Redesigning a minibinder against a hemerythrin-like protein

The starting design is a 94-residue minibinder that lies against a helical face of a bacterial hemerythrin-like domain-containing protein. Every structure and binding outcome here is computed, not measured.

Target sequence: MKVAGELLILTREHHSALSLANKCLNAVKANNEVEIQTLCAKISQNFKMDYSEHFDTEESTIFTFLSEKSDDLAQLCAQLTLEHQQLYKISSELANQPESLEKFGKLLKSHARLENRELFPNIDLLSAPQRRQILNSSAKHGSATIYE

Starting binder: QSLAGRLRSVSLDNIEQAASALVVIARFARGRKERPIMKLARQAVRNTFSVSAENPAVQELIRLLDAELERFRRGELSEAEVKARLIELMKRFS

The predicted pose of the binder on its target:
């Protein structure tokens, strides 16, 4: 599938999110207690910091712009916004509630797939200035190297 | 399954998360007479307080939140201002 250039950074970040989600689900499926604990510790410590720029860009640009196009898209963007908050909540609890790792992985996976499959194909409905705003906001992601 | 059905399964856990989501979703609802999106966001807030829809205190809270969100939609409040007001209202009922 060809990805619009304005969505390239967000799509790469979805690839990383799907990889993380699969690691969570694989660790649970294998009953790998060491990996479960490792993942829960890392996600509870880092997830909000790692993903807040991604979620903020989506909420301030593509969700806002596409929600104006139809009631169906507005409802989808509202669902995705609520899922951002649920992901923050579950992630923050994982160090103390490792049994929620599967729920986190399933939600993260379905969330990223929903954006890729149902939201992002609508990029052509946006004006060139709107698409530029998505690119400009996402281009700022990861410019802080404090986590390396 | 409808998008509305999917939204009904979401629960917001704390006041700041609820306020943030309400402000973002209010931005999405701009220009619409019927605001089904706001209805679903308000249901998520009710789930946060774990009380019945018929509770008079919860009904009053929803009315006050709607009033502040409408001021935001009319451009009378910034996002930061409306978020702070929503948080204060929800804290009074918690």
């Amino acid at each position: 599938m060809k990805v619009a250039g304005e969505l390239l950074i967000l799509t790469r970040e979805h690839h990383s999110a799907l990889s993380l989600a699969n690691k969570c689900l694989n660790a649970v499926k294998a009953n790998n207690e060491v990996e479960i604990q490792t993942l829960c510790a890392k996600i509870s410590q880092n997830f909000k910091m790692d993903y807040s720029e991604h979620f903020d860009t989506e909420e301030s640009t593509i969700f806002t712009f596409l929600s104006e196009k139809s009631d169906d898209l507005a409802q989808l963007c509202a669902q995705l916004t609520l899922e951002h908050q649920q992901l923050y909540k579950i992630s923050s609890e994982l160090a103390n509630q490792p049994e929620s790792l599967e729920k986190f992985g399933k939600l993260l996976k379905s969330h990223a797939r929903l954006e890729n499959r149902e939201l992002f194909p609508n990029i052509d409905l946006l004006s060139a200035p709107q698409r530029r705003q998505i690119l400009n906001s996402s281009a700022k992601h990861g410019s802080a190297t404090i986590y390396e | 399954q409808s998008l509305a059905g999917r939204l009904r399964s979401v629960s917001l856990d704390n006041i700041e998360q609820a306020a943030s989501a309400l402000v973002v979703i209010a931005r999405f609802a701009r220009g619409r007479k019927e605001r089904p999106i706001m209805k679903l966001a308000r249901q998520a807030v009710r789930n946060t307080f774990s009380v019945s829809a018929e509770n008079p205190a919860v009904q009053e809270l929803i009315r006050l939140l709607d009033a502040e969100l409408e001021r935001f939609r009319r451009g009378e409040l910034s996002e930061a201002e409306v978020k702070a007001r929503l948080i204060e209202l929800m804290k009074r009922f918690s």

On the binder's first helix, F28 nestles among target F63, T64, S67, C77 and A78, flanked by binder V24, I25 and R27. Toward one end of the interface, binder R32 pairs with target D71; toward the other, binder D13 pairs with target K89. Each mutant is made from the best design so far, the incumbent, and compared with it.

Besides pairing with target K89, binder D13 lies near the like-charged target E93, while binder N14 and N47 make no steady contact. Can you say whether D13S, N14L and N47S together raise predicted binding? They do, greatly, and this mutant becomes the incumbent. The binder shifts: L14 rests on target K89, S47 hydrogen-bonds to target Q85 and K89, and S13 grazes target K48. Binder Q17 and A21 now meet target Y88 and Q85, respectively. Added packing and reduced repulsion may both help, but no single replacement can be credited.

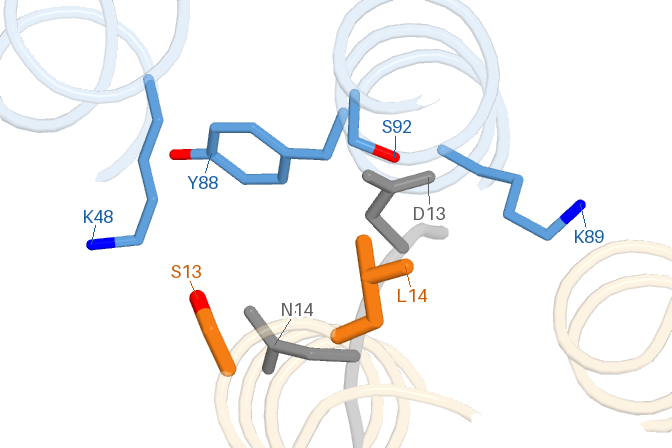
D13S and N14L near target K48, Y88 and K89, with the old binder laid onto the new pose, old side chains gray, new ones orange and target residues blue. Dashes in these pictures mark polar contacts in a single prediction; some don't hold up in repeat predictions, and the text doesn't count them.

Binder L14 touches target K89, F28 sits by target F63, and I37, on the second helix, covers target A74, Q75 and A78. A quick check on L14A, F28W and I37M: gain, loss or wash? A large predicted loss. The mutant has no reliable placement. Alanine may give up packing, or tryptophan may crowd its site.

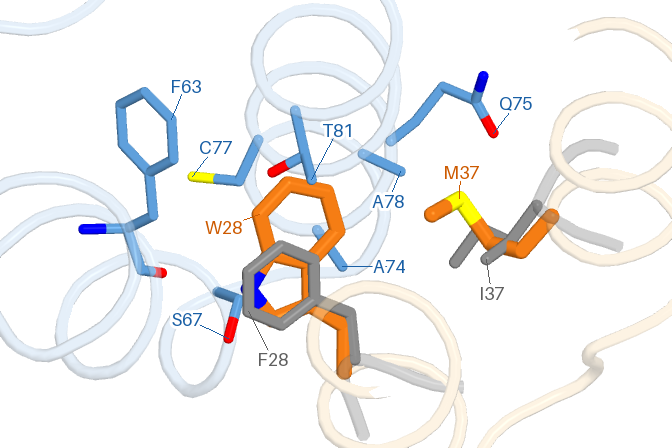
F28W and I37M laid onto the earlier pose, near target F63, S67, A74 and A78.

Binder I25 lies against target A78, T81 and L82. True or false: I25M changes binding very little? False; predicted binding deteriorates sharply. No dependable complex emerges. Methionine is also hydrophobic, so this patch probably needs a particular shape or a less flexible side chain.

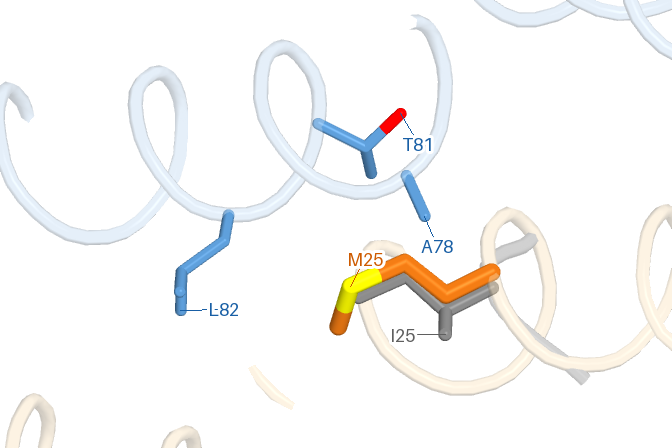
I25M laid onto the earlier pose, beside target A78, T81 and L82.

On the binder's first helix, A18 grazes target Q85 and A21 rests on it. How might A18L with A21Y affect recognition of the target? Predicted recognition suffers badly. Y21 reaches target L82, L18 finds no steady partner, and the binder shifts. Its R27 gains a salt bridge to target E59, but its L14 and Q17 leave target K89 and Y88. The added bulk probably prevents this helix from sitting as it did.

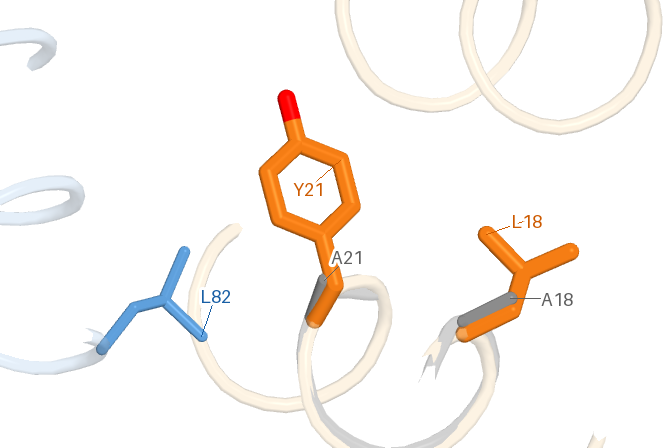
A21Y and A18L with target L82, the old binder laid onto the new pose.

Binder R27 hydrogen-bonds to target T64 and the backbone of target E59, F28 occupies the neighbouring pocket, and F49 has no steady target contact. Does the R27K, F28H and F49Q mutant bind less well than the incumbent? Yes, far less well in the prediction. Its position is uncertain. Lysine may fail to reproduce arginine's hydrogen bonds, and histidine may be too polar for the pocket, though these effects are not separated.

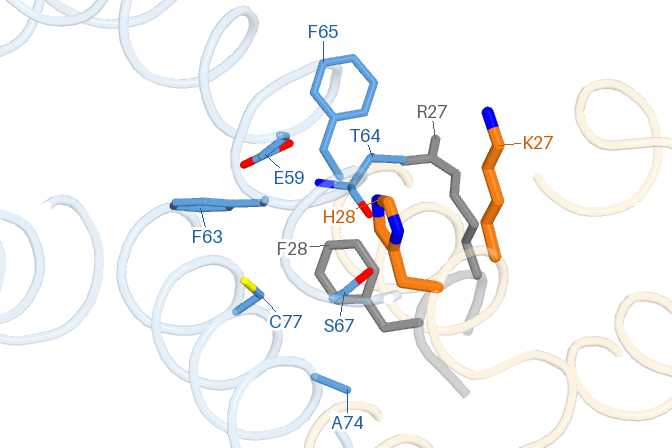
F28H and R27K laid onto the earlier pose, near target E59, F63, T64 and C77.

Binder I25 covers target A78, T81 and L82, and binder S47 hydrogen-bonds to target Q85 and K89. Would you say I25F with S47N raises binding? It doesn't; predicted binding is about flat, and the incumbent stays. F25 keeps the same partners, while N47 only brushes target L82, Q86 and K89. A rigid hydrophobic ring seems tolerable here, and the serine's bonds dispensable, although opposing effects could cancel.

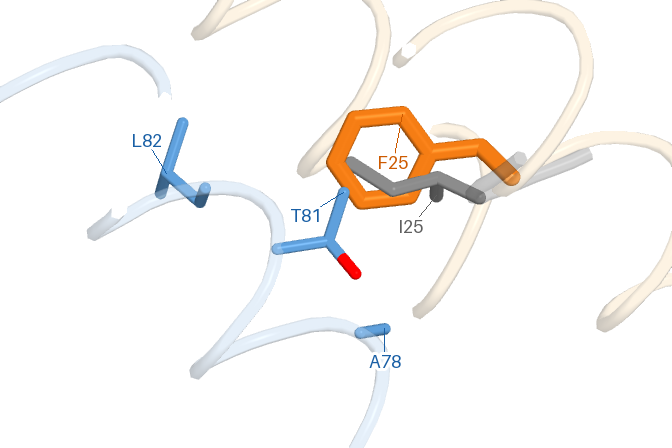
I25F beside target A78, T81 and L82.

Binder F28 sits in the pocket by target F63 and C77, while L40, on the second helix, touches target A78, Q79 and L82. Is F28Y with L40I a gain, a loss or a wash? A heavy predicted loss. Y28 retains the pocket contacts and adds a hydrogen bond to target T81, but I40 loses steady contact. That lost packing, or the cost of burying a hydroxyl, may outweigh the new bond.

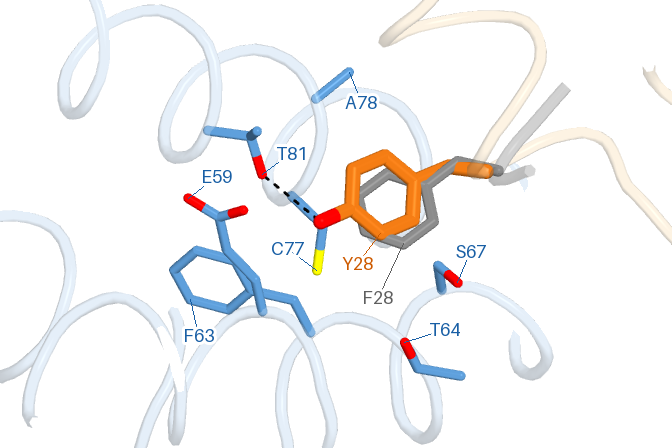
F28Y among target F63, T64, S67, C77, A78 and T81.

Binder I25 rests on the patch around target T81, and the binder's loop residue S50 hydrogen-bonds to target K89. True or false: I25V with S50K makes little difference? False; modelled binding falls steeply. No trustworthy arrangement is found. Valine may underfill the patch, and lysine may repel target K89.

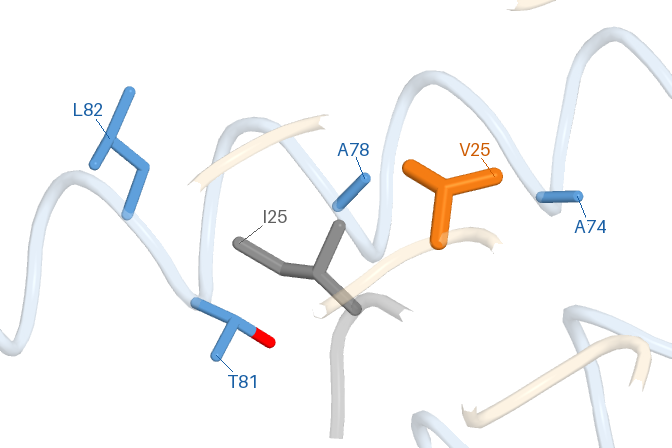
I25V near target A74, A78, T81 and L82.

From its loop, binder R32 pairs with target D71, bonds to the backbone of target S67 and touches target A74, which binder I37 also covers. What do R32I and I37E do to recognition? It is predicted to suffer severely. The binder cannot be placed with confidence. Isoleucine cannot form the salt bridge, and glutamate probably suits the target's alanine patch poorly.

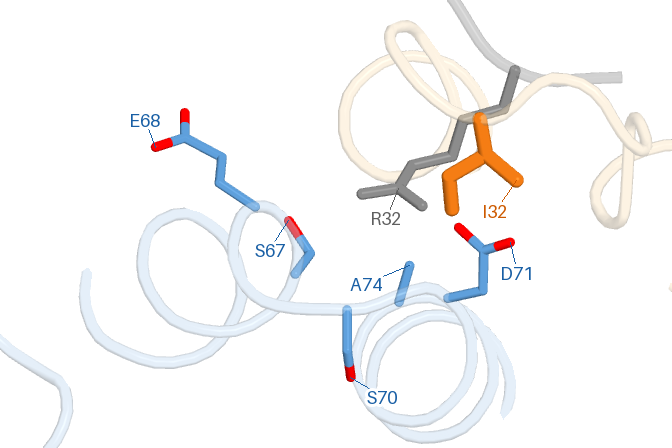
R32I near target S67, E68, D71 and A74.

Binder I25 contacts target A78, T81 and L82, and T48, on the second helix, hydrogen-bonds to target Q85. Does the I25A and T48S mutant bind less well than the incumbent? Yes, computed binding is much weaker. No convincing pose remains. Serine keeps a hydroxyl, so lost bulk at binder position 25 is the likelier cause, though it is not isolated.

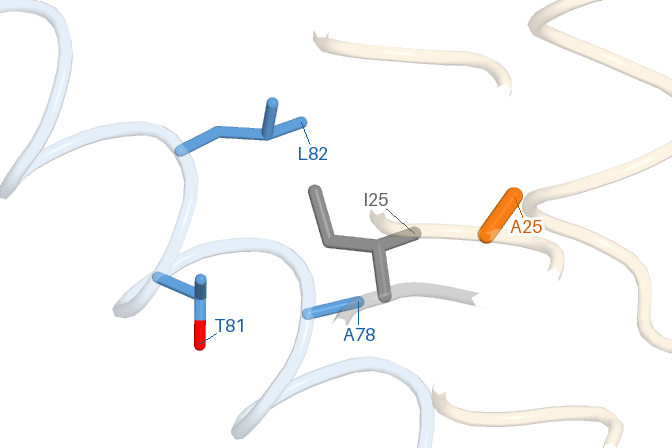
I25A beside target A78, T81 and L82.

Binder V24 touches target E59 and T81, R32 pairs with target D71, and Q43, on the second helix, leans on target L82. Can you say whether V24Q, R32N and Q43L raise binding? They don't; they lower predicted binding greatly. The new contacts are uncertain. Removing arginine's charge is one plausible cause, and putting a polar group where valine packed is another.

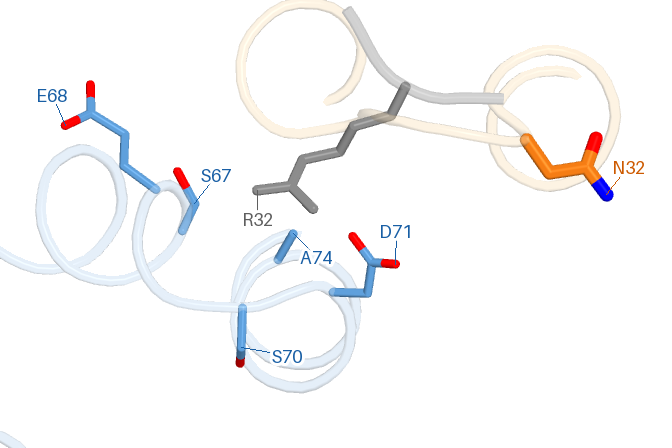
R32N laid onto the earlier pose, near target S67, E68, D71 and A74.

Binder S50 hydrogen-bonds to target K89. A quick check on S50D: gain, loss or wash? A large predicted gain, and this mutant becomes the incumbent. D50 forms a salt bridge with target K89, while binder S47 loses its backbone bond to that lysine. The attraction apparently outweighs repulsion from nearby target E93, consistent with the poor showing of the mutant carrying S50K.

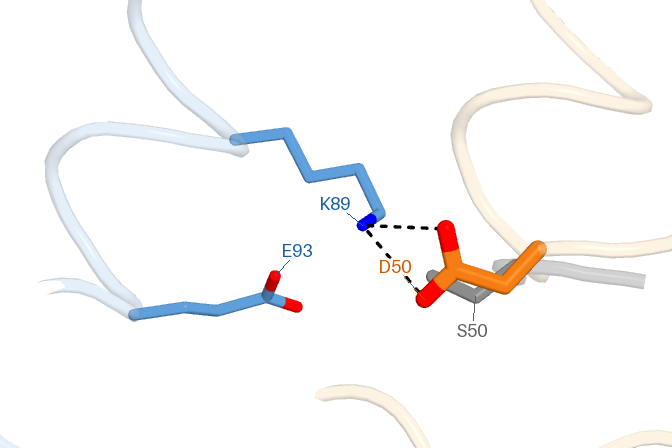
S50D beside target K89 and E93.

Binder Q43 lies against target L82. True or false: Q43N changes binding very little? False; predicted binding deteriorates greatly. N43 scarcely reaches the leucine, and binder E34 now sits near the like-charged target D71. Glutamine's extra methylene probably supplies useful reach, and small gains in contact elsewhere do not compensate.

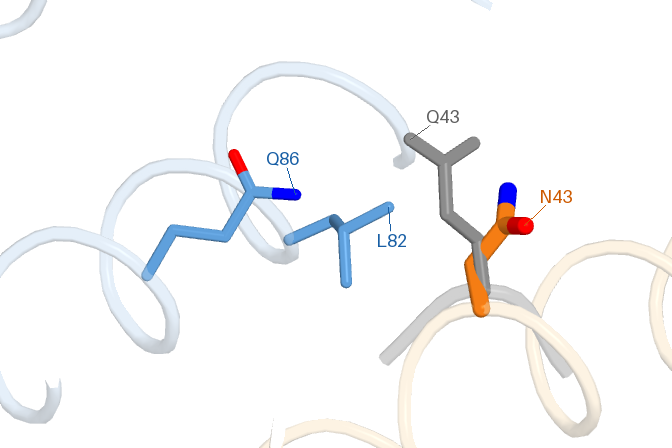
Q43N near target L82 and Q86.

Binder Q17 rests on target Y88, and binder T48 hydrogen-bonds to target Q85. How do Q17T and T48V affect recognition? Modelled recognition suffers badly. T17 still touches target Y88, and V48 touches target Q85 without the hydrogen bond. Binder I37 and L40 also lose contact with target Q75 and Q79, respectively. Valine resembles threonine in shape, making the missing hydroxyl a reasonable suspect.

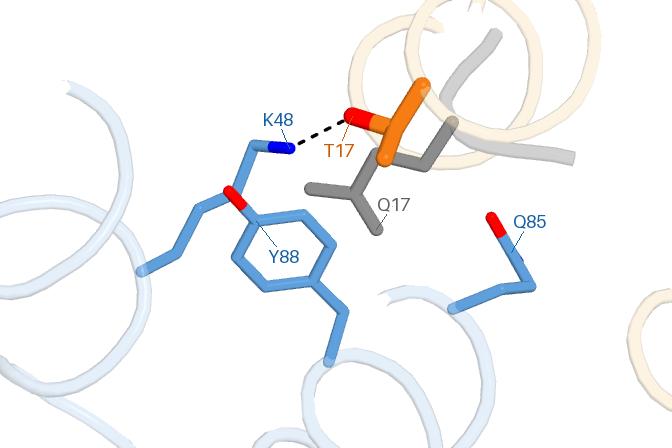
Q17T near target K48, Q85 and Y88.

The incumbent still has Q17 against target Y88, and its A44, on the second helix, touches target Q85. Does the Q17T and A44L mutant bind less well? No, it is predicted to bind better, and both replacements are kept. L44 spans target L82 and Q85, while T17 and the backbones of binder L14 and A18 hydrogen-bond to that glutamine. These gains seem to offset the loss of binder D50's salt bridge. Since Q17T also appears in a losing mutant, its accompanying replacement probably matters.

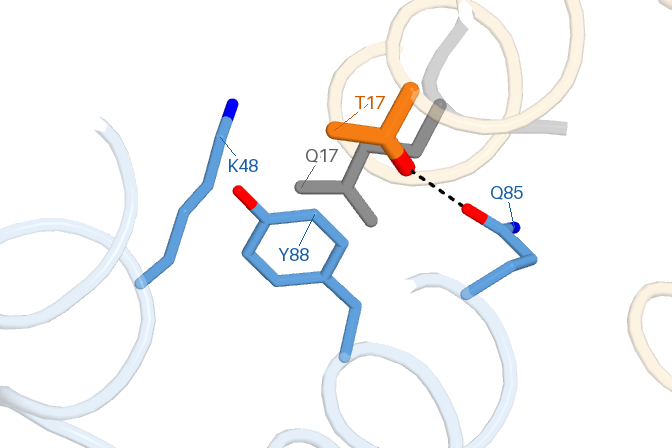
Q17T with target K48, Q85 and Y88.

This mutant is the best design overall, with predicted binding far better than the start. It carries D13S, N14L, Q17T, A44L, N47S and S50D.

Final binder: QSLAGRLRSVSLSLIETAASALVVIARFARGRKERPIMKLARQLVRSTFDVSAENPAVQELIRLLDAELERFRRGELSEAEVKARLIELMKRFS

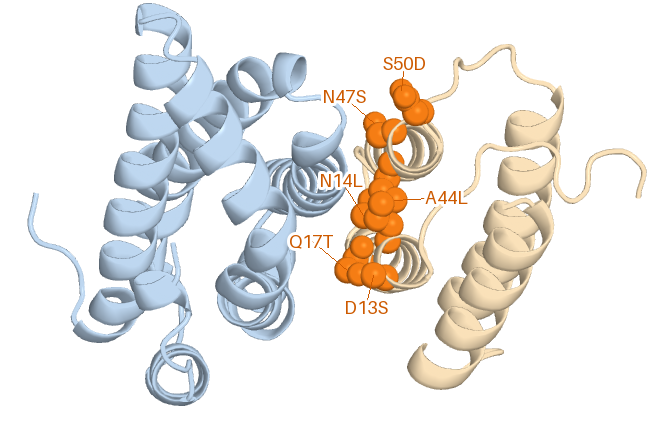
The final complex, with the target pale blue, the binder pale orange and side chains that differ from the start as orange spheres.

The predictions favor a hydrophobic centre: binder F28 in the pocket by target F63 and C77, with binder I25, I37, L40 and L44 along the target helix from A74 to Q85. Binder position 25 seems to need a substantial, fairly rigid side chain, either isoleucine or perhaps phenylalanine, and position 43 does better with glutamine's reach. Around this centre, they favor binder L14 against target Y88 and K89, threonines at binder 17 and 48 bonding to target Q85, and arginines at binder 27 and 32 facing target E59 and D71. Aspartate is favored at binder 50, although its salt bridge does not persist in the final model.

The clearest things to avoid in the binder are methionine at 25 and asparagine at 43, each tested alone. Combined replacements also argue, less directly, against shrinking 25, replacing F28 or R32, enlarging 18 and 21 together, removing the hydroxyl at 48, or placing a positive charge at 50.